# Holo-[acyl-carrier-protein] synthase and a nanobody: reading the interface residue by residue

The target is bacterial holo-[acyl-carrier-protein] synthase, paired here with a nanobody; both chains are numbered sequentially.

Target sequence: MAVSGVGVDLVQVKRIEAMFNRFPDRVRNRIFTSAEVEFCEGIAGKYLSYAGRFAAKEAFAKALGTGLRGVIGWQEIEICDNERSRPTIKVKGRAQEYLGKRKVHLSITHLPDYAAAVVVIED

Starting nanobody: QVQLVESGGGLVQAGGSLRLSCAASGSTDIIDLMGWYRQAPGKQRDFLAVIDDDGGTDYADSVKGRFTISRDNAKNTAYLQMNSLKVEDTAVYYCAALLFRGGQDLYWGQGTQVTVSS

Predicted complex (target, then binder):
Amino acid sequence: MAVSGVGVDLVQVKRIEAMFNRFPDRVRNRIFTSAEVEFCEGIAGKYLSYAGRFAAKEAFAKALGTGLRGVIGWQEIEICDNERSRPTIKVKGRAQEYLGKRKVHLSITHLPDYAAAVVVIED
Amino acid sequence: QVQLVESGGGLVQAGGSLRLSCAASGSTDIIDLMGWYRQAPGKQRDFLAVIDDDGGTDYADSVKGRFTISRDNAKNTAYLQMNSLKVEDTAVYYCAALLFRGGQDLYWGQGTQVTVSS
């Protein structure tokens, strides 16, 4: 098994919060799936959790080599999490077509002001 | 770097209509969100409408039903159709843009004056 892509992204939590404060419905509905919104809205520190998912989606697009603008959509990537397990990534649509059958590994970490995500794609 | 240029402002009688345009330049990417705000003398800048790159929209209650936001993604241009204008709509109207991956909160245009006379 060989690594076919690596992506990393670092996101300021304040920036995520500012976007939500400006356009709560547009940001929520364009970037995040309904399942992700339900999870984040149900926990304390929700903007930290949103920032982690934003970073994860960016890291995935970087690892895939496509970017998110006009190639694959934010809604095609879903970060699946609960408090007891490591987050996983589920894809659909064009993101699934580009990924194929390759395996995806995700890690998310936080500081109070930043979230970071790393994605590794294996053949 | 995104630059926004508004046009279409002017003087109009109450009950009339105006169409504002906001052309964005300096980015080859489609802008994620484009919107309109206004600022009357002595007041804060108020949100009016926003449109995403898929055509989804939100409006402030004060203008819902009278104002319509639209966009042309090929031209990176947003429009605000303002109908049934009232004297209370007199303000400087500002275009705003947001890139989800941008370094700024919002990009702003220079503003265009709209004056509604009775």
């Amino acid at each position: 098994m060989a690594v076919s892509g690596v992506g990393v992204d670092l996101v300021q939590v304040k920036r995520i919060e500012a976007m939500f404060n400006r356009f709560p419905d547009r940001v929520r509905n364009r970037i995040f799936t309904s399942a992700e919104v339900e999870f984040c809205e149900g926990i304390a520190g929700k903007y930290l959790s949103y920032a982690g998912r934003f970073a994860a989606k960016e890291a995935f697009a970087k690892a895939l080599g496509t970017g998110l603008r006009g190639v694959i959509g934010w809604q095609e990537i879903e970060i699946c999490d609960n408090e007891r397990s490591r987050p996983t990534i589920k894809v659909k649509g064009r993101a699934q077509e580009y990924l194929g059958k390759r395996k995806v590994h995700l890690s998310i970490t936080h500081l109070p002001d930043y979230a970071a995500a790393v994605v590794v794609i294996e053949d | 770097q995104v630059q926004l240029v508004e046009s279409g402002g002017g003087l109009v009688q109450a009950g009339g209509s105006l169409r504002l345009s906001c052309a964005a330049s300096g980015s080859t990417d489609i802008i994620d969100l484009m919107g309109w705000y206004r600022q009357a003398p002595g007041k804060q800048r108020d949100f009016l409408a926003v449109i995403d790159d898929d055509g989804g929209t939100d409006y402030a209650d004060s203008v819902k039903g009278r104002f319509t936001i639209s966009r042309d993604n090929a031209k990176n241009t947003a429009y605000l159709q303002m109908n049934s204008l009232k004297v209370e709509d007199t303000a400087v109207y500002y275009c705003a843009a947001l890139l989800f991956r941008g370094g700024q909160d919002l990009y702003w245009g220079q503003g265009t004056q709209v004056t509604v006379s009775s």

Every structure and every effect on binding described here is the output of a computation; none was measured at the bench.

## CDR2 and the end of CDR3, facing Arg22 and Arg26

The first variant carries four mutations to the starting nanobody, which serves as the working design: Gly56 to Glu, Thr57 to Glu and Asp58 to Ser in CDR2, and Leu106 to Glu near the end of CDR3. Gly56 and Thr57 only graze the target's Arg26. Asp58 forms a salt bridge with Arg26, though it also sits near the like-charged Asp25, and Leu106 packs against the target's Arg22 and Phe23. The variant ranks far lower, so the working design stays as it was. Glu106 gains a salt bridge with Arg22 but gives up Phe23, while Ser58 merely brushes Arg26. One plausible reason is that serine has no charge with which to hold Arg26, but four mutations together cannot be told apart.

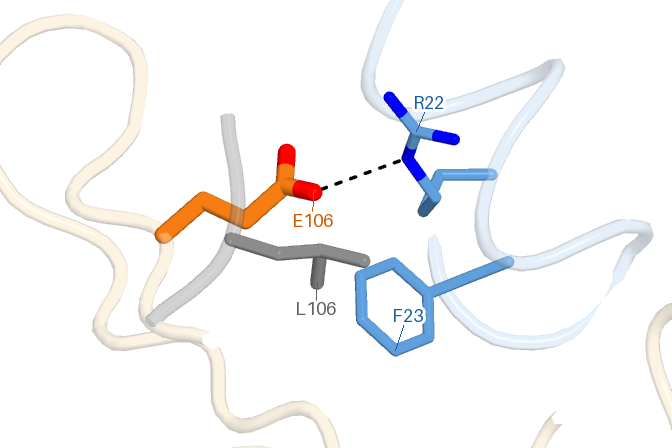
Close-up of Leu106 to Glu near the target's Arg22 and Phe23, with the old side chain in gray, the new one in orange and the target's residues in blue. Only one of the repeated predictions is pictured each time, with dashes for its possible hydrogen bonds; the text follows the consensus of the predictions, so the two can differ.

The next variant pairs Thr57 to Asp with Asp105 to Gly. Thr57 has its light touch on Arg26; Asp105, in CDR3, packs against Arg22 and forms a salt bridge with it. By the model, this variant is less likely to bind, and it is set aside. The backbone of Asp57 now hydrogen-bonds to Arg26, but Gly105 has no steady contact with the target, and neighboring Asp58 loses its salt bridge with Arg26. Glycine has no side chain to offer Arg22 a negative charge, which may account for part of the drop.

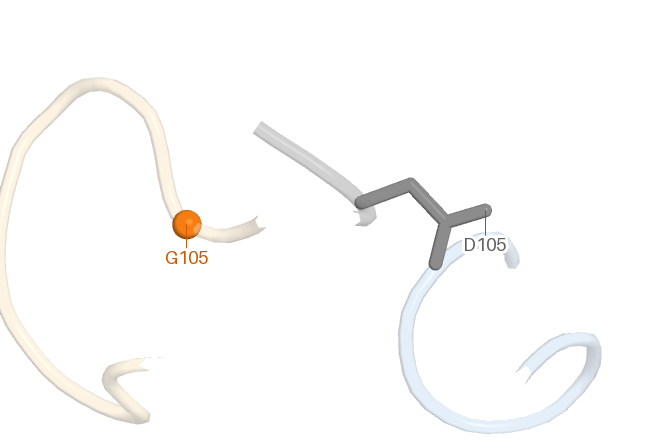
Close-up of Asp105 to Gly, with the old binder laid onto the new pose; no target residue is close enough to be drawn.

## The middle of CDR3, beside Arg15 and Glu58

Here the mutations are Arg101 to Lys and Gly102 to Asn, side by side in CDR3. Arg101 makes a salt bridge with the target's Glu58 while lying close to Arg69, which shares its charge. The backbone of Gly102 hydrogen-bonds to the target's Arg15. The variant ranks lower than the working design, which is kept. Lys101 barely reaches Glu58, Asn102 has only slight contact with Arg15, and the binder's Phe100 no longer packs against the target's Phe54. Losing a firm hold on Glu58 is a likely contributor, since lysine keeps the positive charge but not the salt bridge. The two mutations are not separated.

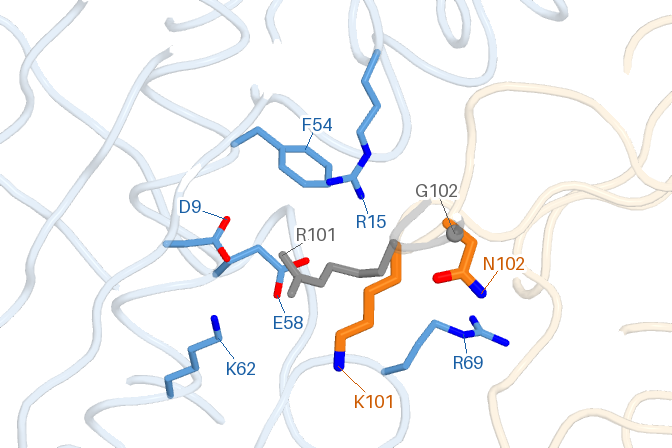
Close-up of Arg101 to Lys and Gly102 to Asn, with the target's Asp9, Arg15, Phe54, Glu58, Lys62 and Arg69.

## The CDR2 edge and both ends of CDR3

Two mutations to phenylalanine come together: Thr57 to Phe in CDR2 and Leu99 to Phe in CDR3. Thr57 still just skims Arg26, and Leu99 meets the target through a backbone hydrogen bond to Arg15. This variant ranks higher and becomes the working design, with both mutations carried forward. The backbone of Phe57 hydrogen-bonds to Arg26, and that of Phe99 keeps its bond to Arg15. Nearby, the side chains of the binder's Asp58 and Tyr37 now hydrogen-bond to the backbones of Arg26 and Arg22. Neither new aromatic ring shows packing against the target, so the contacts do not really explain the gain.

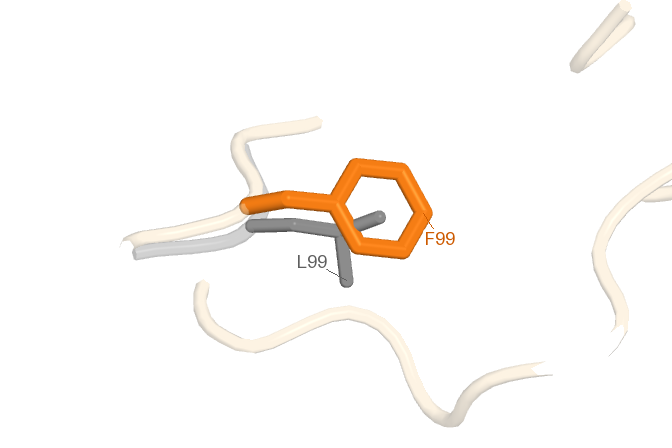
Close-up of Leu99 to Phe; no target residue is close enough to be drawn.

A single mutation follows, Leu106 to Asp. As before, Leu106 packs against Arg22 and Phe23. The model considers this variant more likely to bind, and Asp106 joins the working design. The new side chain gives up Phe23 but packs against Arg22 and forms a salt bridge with it. Because nothing else changes, the predicted improvement belongs to this position, and the match of negative to positive charge is the probable reason.

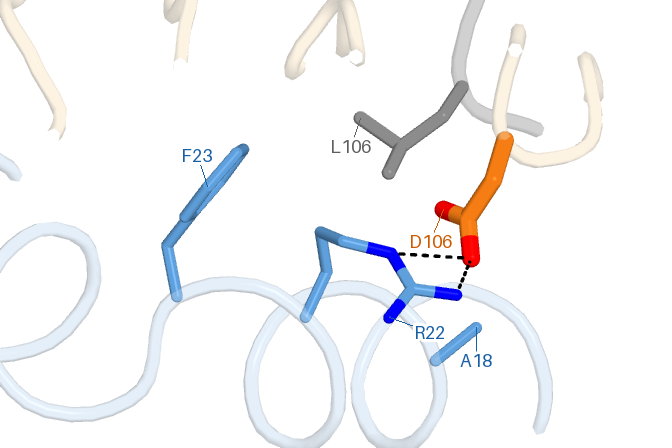
Close-up of Leu106 to Asp, with the target's Ala18, Arg22 and Phe23.

## CDR1 and CDR2 around Phe23, Arg26 and Arg30

Four mutations make up this variant: Gly35 to Phe at the end of CDR1, and Asp52 to Glu, Asp53 to Leu and Gly56 to Trp in CDR2. Gly35 grazes Phe23 and Gly56 grazes Arg26. Asp52 forms salt bridges with Arg26 and Arg30, and Asp53 with Arg30 and Arg69. The variant falls far below the working design, which is retained. Its whole pose shifts. Phe35 packs against Phe23 and Val27, Trp56 against Arg30, and Leu53 against Arg69, while Glu52 keeps only the salt bridge with Arg30. Leucine's lack of charge beside two arginines may be one cost, though the contributions cannot be divided.

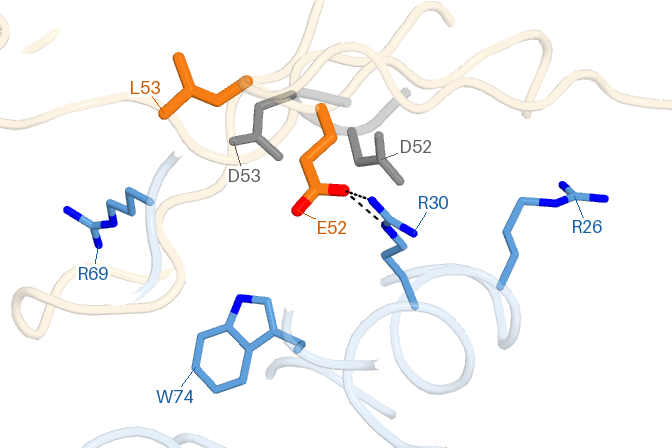
Close-up of Asp52 to Glu and Asp53 to Leu, with the target's Arg26, Arg30, Arg69 and Trp74.

In the following variant, Leu33 to Phe in CDR1 is joined by Asp106 to Leu in CDR3. Leu33 packs against Phe23 and Arg26, and Asp106 holds its salt bridge with Arg22. The result ranks far lower, and the working design is unchanged. Phe33 leaves Phe23 and packs against Arg26, Val27 and Arg30; Leu106 recovers Phe23 at the expense of the salt bridge. Undoing the charge match at 106 probably explains some of the fall, and its size suggests that the bulkier Phe33 costs something too.

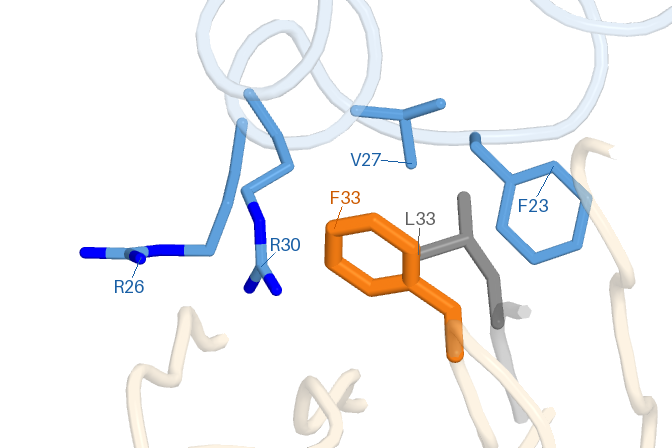
Close-up of Leu33 to Phe, with the target's Phe23, Arg26, Val27 and Arg30.

Leu33 changes again, this time to Pro, together with Asp53 to Ser. In the working design, Leu33 rests on Phe23 and Arg26, while Asp53 makes salt bridges with Arg30 and Arg69. Predicted binding is far weaker, and neither mutation is kept. The model does not settle on a trustworthy placement for this binder, so there are no new contacts to interpret. Proline's rigid ring may disturb the loop, and serine cannot replace the lost charge, but the two effects remain entangled.

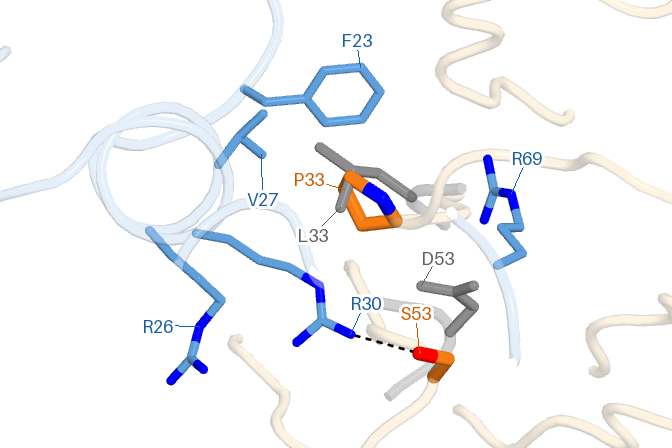
Close-up of Leu33 to Pro and Asp53 to Ser, with the target's Phe23, Arg26, Val27, Arg30 and Arg69.

## CDR3 against Met19 and Phe23, and the acidic face of CDR2

This variant combines Leu98 to Asp and Gly103 to Glu, both in CDR3. Leu98 packs against the target's Met19, Arg22 and Phe23, whereas Gly103 has a faint contact with Arg15. It ranks far lower and is dropped. Asp98 keeps only passing contact with the three residues that Leu98 covered, and Glu103 finds no steady partner. A charged side chain is a poor match for greasy Met19 and Phe23, which probably hurts, although Glu103 may share the blame.

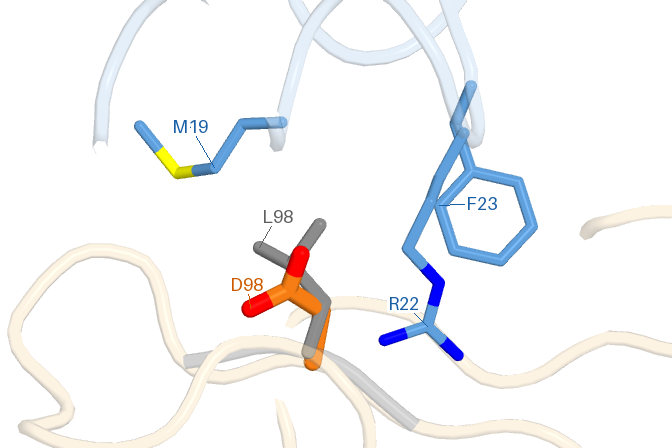
Close-up of Leu98 to Asp, with the target's Met19, Arg22 and Phe23.

Next come Asp53 to Ile, Phe57 to Arg and Asp58 to Asn in CDR2, with Asp106 to Tyr in CDR3. Asp53 bridges to Arg30 and Arg69, Asp58 to Arg26, and Asp106 to Arg22; Phe57 contributes its backbone hydrogen bond to Arg26. The model rates this variant far less likely to bind, and the working design stands. Again no reliable pose emerges, so the new contacts cannot be read. Removing three negative charges and adding a positive one opposite a row of arginines is a reasonable explanation for the group as a whole.

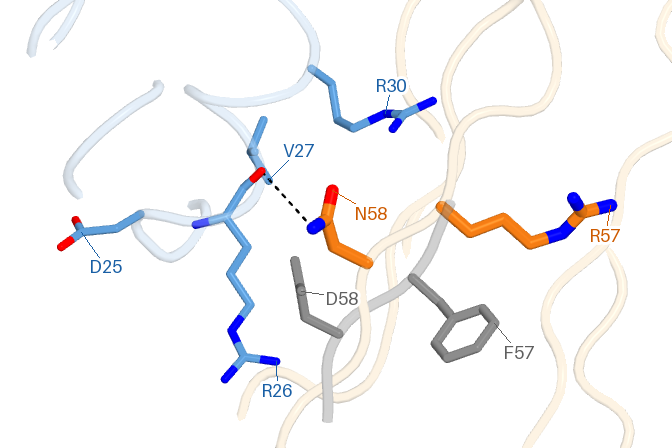
Close-up of Asp58 to Asn and Phe57 to Arg, with the target's Asp25, Arg26, Val27 and Arg30.

Asp58 changes to Gly in another variant, alongside Gly103 to Glu. Asp58 packs against Arg26, forms a salt bridge with it and hydrogen-bonds to its backbone; Gly103 just touches Arg15. The variant lands far below the working design, which carries on unaltered. Neither Gly58 nor Glu103 has a steady target contact, and Asp52 loses its salt bridge with Arg30. The missing charge opposite Arg26 is a likely factor, but Glu103 cannot be cleared.

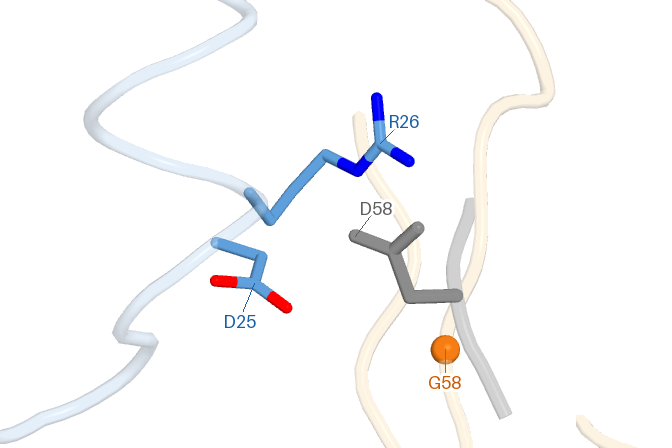
Close-up of Asp58 to Gly, with the target's Asp25 and Arg26.

CDR2 then takes Asp53 to Arg and Gly56 to Leu. Asp53 has its salt bridges with Arg30 and Arg69, and Gly56 its light contact with Arg26. This pair, too, ranks far lower and goes no further. The pose shifts, leaving Arg53 packed against Arg69 and Leu56 against Arg30. Placing a positive side chain beside the target's own arginine probably brings repulsion where there was attraction, though Leu56 may also play a part.

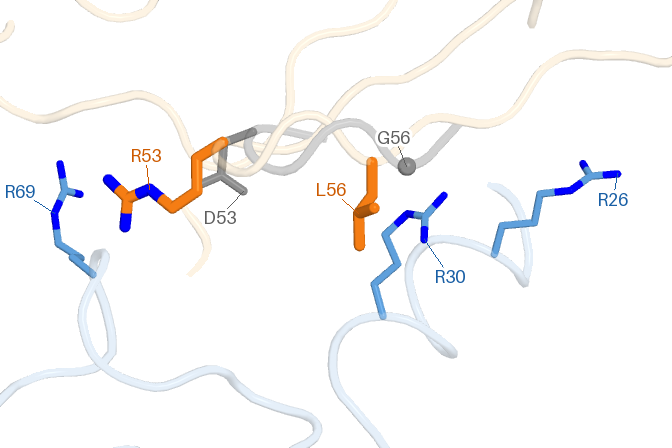
Close-up of Asp53 to Arg and Gly56 to Leu, with the target's Arg26, Arg30 and Arg69.

## Leu33 and the glycines of CDR3

A milder pair is Leu33 to Val in CDR1 and Gly103 to Ser in CDR3. Leu33 covers Phe23 and Arg26, and Gly103 barely meets Arg15. The variant ranks lower, and the working design remains in place. Val33 still packs against Phe23 but trades Arg26 for Val27, while Ser103 touches Arg15 as lightly as glycine did. The binder's Phe47, in the framework, also loses Phe23. Valine is shorter than leucine and may cover less of the surface, but Ser103 changes at the same time.

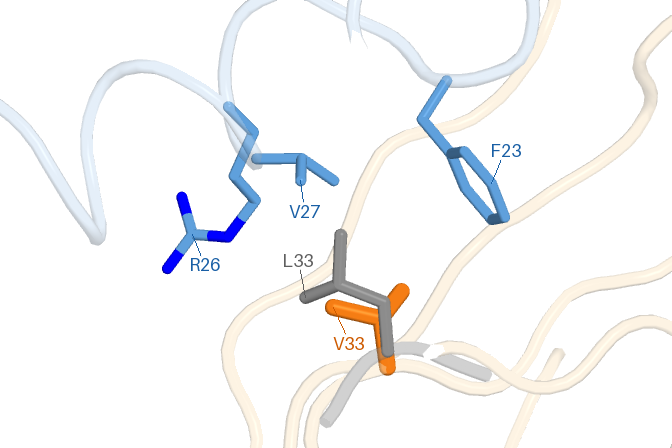
Close-up of Leu33 to Val, with the target's Phe23, Arg26 and Val27.

Ala96 to Ser and Gly102 to Thr, both in CDR3, form the next variant. Ala96 makes slight contact with Arg22 and Phe23, and the backbone of Gly102 hydrogen-bonds to Arg15. The ranking is essentially level with that of the working design, which is kept. Ser96 gains a hydrogen bond to Arg22 and Thr102 packs against the target's Val11, but backbone hydrogen bonds to Arg15 disappear from both position 102 and Phe100. Gains and losses may simply offset each other.

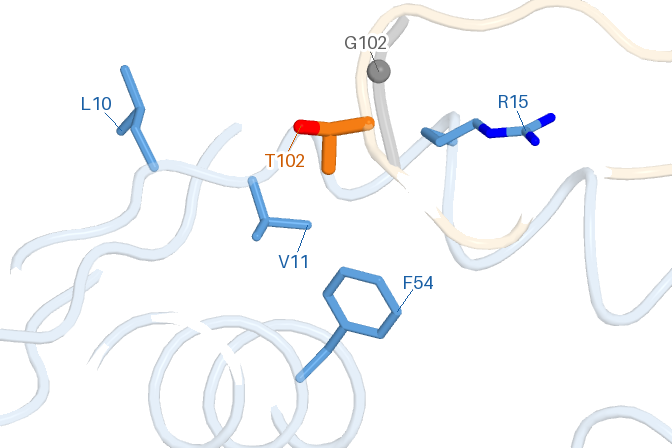
Close-up of Gly102 to Thr, with the target's Leu10, Val11, Arg15 and Phe54.

## CDR1 and CDR3 across Phe54, Glu58 and Trp74

Four mutations arrive together: Asp29 to Phe and Gly35 to Val in CDR1, and Arg101 to Ser and Gly103 to Leu in CDR3. In the working design Asp29 has no steady contact, Gly35 grazes Phe23, Arg101 packs against Glu58, and Gly103 lightly touches Arg15. The variant ranks higher, and all four mutations are carried forward. Phe29 packs against Arg69, Val35 against Phe23, and Ser101 hydrogen-bonds to Glu58. Leu103 packs against Arg15, Ile16, Met19 and Phe54, and its backbone hydrogen-bonds to Arg15. A greasy side chain suits Ile16, Met19 and Phe54, so Leu103 may contribute, but no variant isolates any of the four.

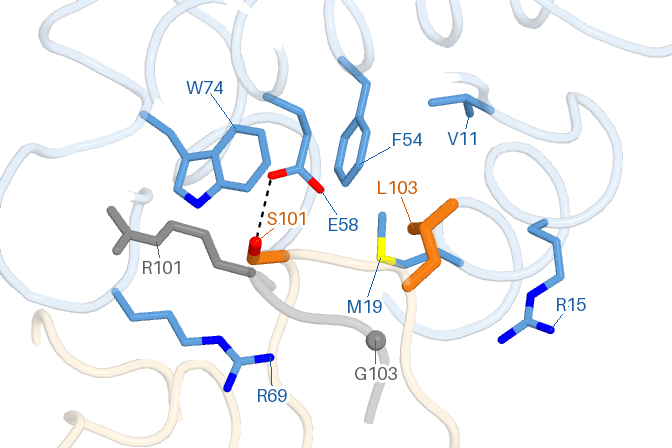
Close-up of Gly103 to Leu and Arg101 to Ser, with the old binder laid onto the new pose and the target's Val11, Arg15, Met19, Phe54, Glu58, Arg69 and Trp74.

One mutation, Phe100 to Thr, changes the center of CDR3. Phe100 packs against the target's Met19, Arg30, Ile31 and Trp74. The variant ranks far lower and is not adopted. Thr100 packs only against Ile31 and Phe54, the pose shifts, and Leu33 loses both Phe23 and Arg26. With no other mutation present, the predicted loss traces to this position, probably because threonine is too small, and lacks the aromatic ring, to replace phenylalanine.

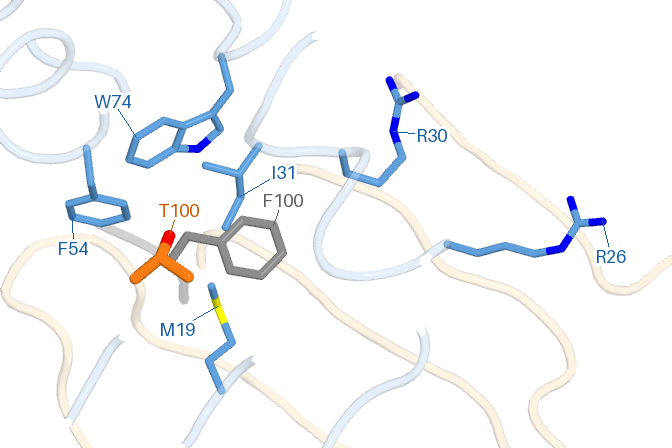
Close-up of Phe100 to Thr, with the target's Met19, Arg26, Arg30, Ile31, Phe54 and Trp74.

## The complete interface

The best design is therefore the working design that held Phe100. It differs from the starting nanobody by Asp29 to Phe, Gly35 to Val, Thr57 to Phe, Leu99 to Phe, Arg101 to Ser, Gly103 to Leu and Leu106 to Asp, and it ranks far higher than that start.

Best design: QVQLVESGGGLVQAGGSLRLSCAASGSTFIIDLMVWYRQAPGKQRDFLAVIDDDGGFDYADSVKGRFTISRDNAKNTAYLQMNSLKVEDTAVYYCAALFFSGLQDDYWGQGTQVTVSS

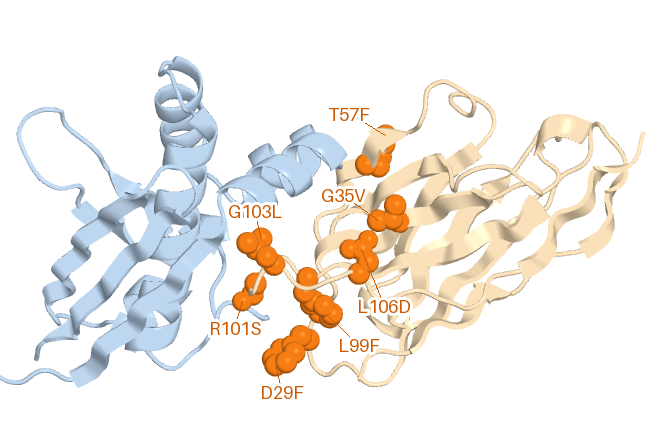
The whole final complex, with the target in pale blue, the binder in pale orange and the side chains that differ from the start as orange spheres.

## What this target wants from a binder

The predictions favor a binder that sets acids against the target's arginines and greasy side chains against the patches between them. The clearest evidence for charge is at position 106, where aspartate facing Arg22 improves on leucine with nothing else changed. In CDR2, Asp53 and Asp58 look worth keeping opposite Arg30 and Arg26: every replacement ranks far lower, though always in company. Asp105 also seems useful, on thinner evidence.

The clearest evidence for greasy contact is at position 100, where a large aromatic side chain is favored near Met19, Ile31 and Trp74. Leu33 appears well sized for Phe23 and Arg26, since phenylalanine, proline and valine all appear in lower-ranking variants. Leu98 suits Met19 and Phe23 better than an acid seems to. At 103, leucine belongs to a higher-ranking group, while glutamate and serine appear only in lower-ranking ones.

Small side chains have their place too. Serine at 101 can still hydrogen-bond to Glu58, and valine at 35 sits in the best design while phenylalanine there came with a large loss. Gly56 is best left alone on present evidence, because every larger replacement appears in a variant that ranks far lower. Phenylalanine at 57 accompanies a gain that its contacts do not explain.

What to avoid, by these predictions, is positive charge facing the arginines, loss of the CDR2 acids, an acid set among Met19 and Phe23, and a small side chain in place of Phe100. Where mutations came together, these remain leads to test one at a time.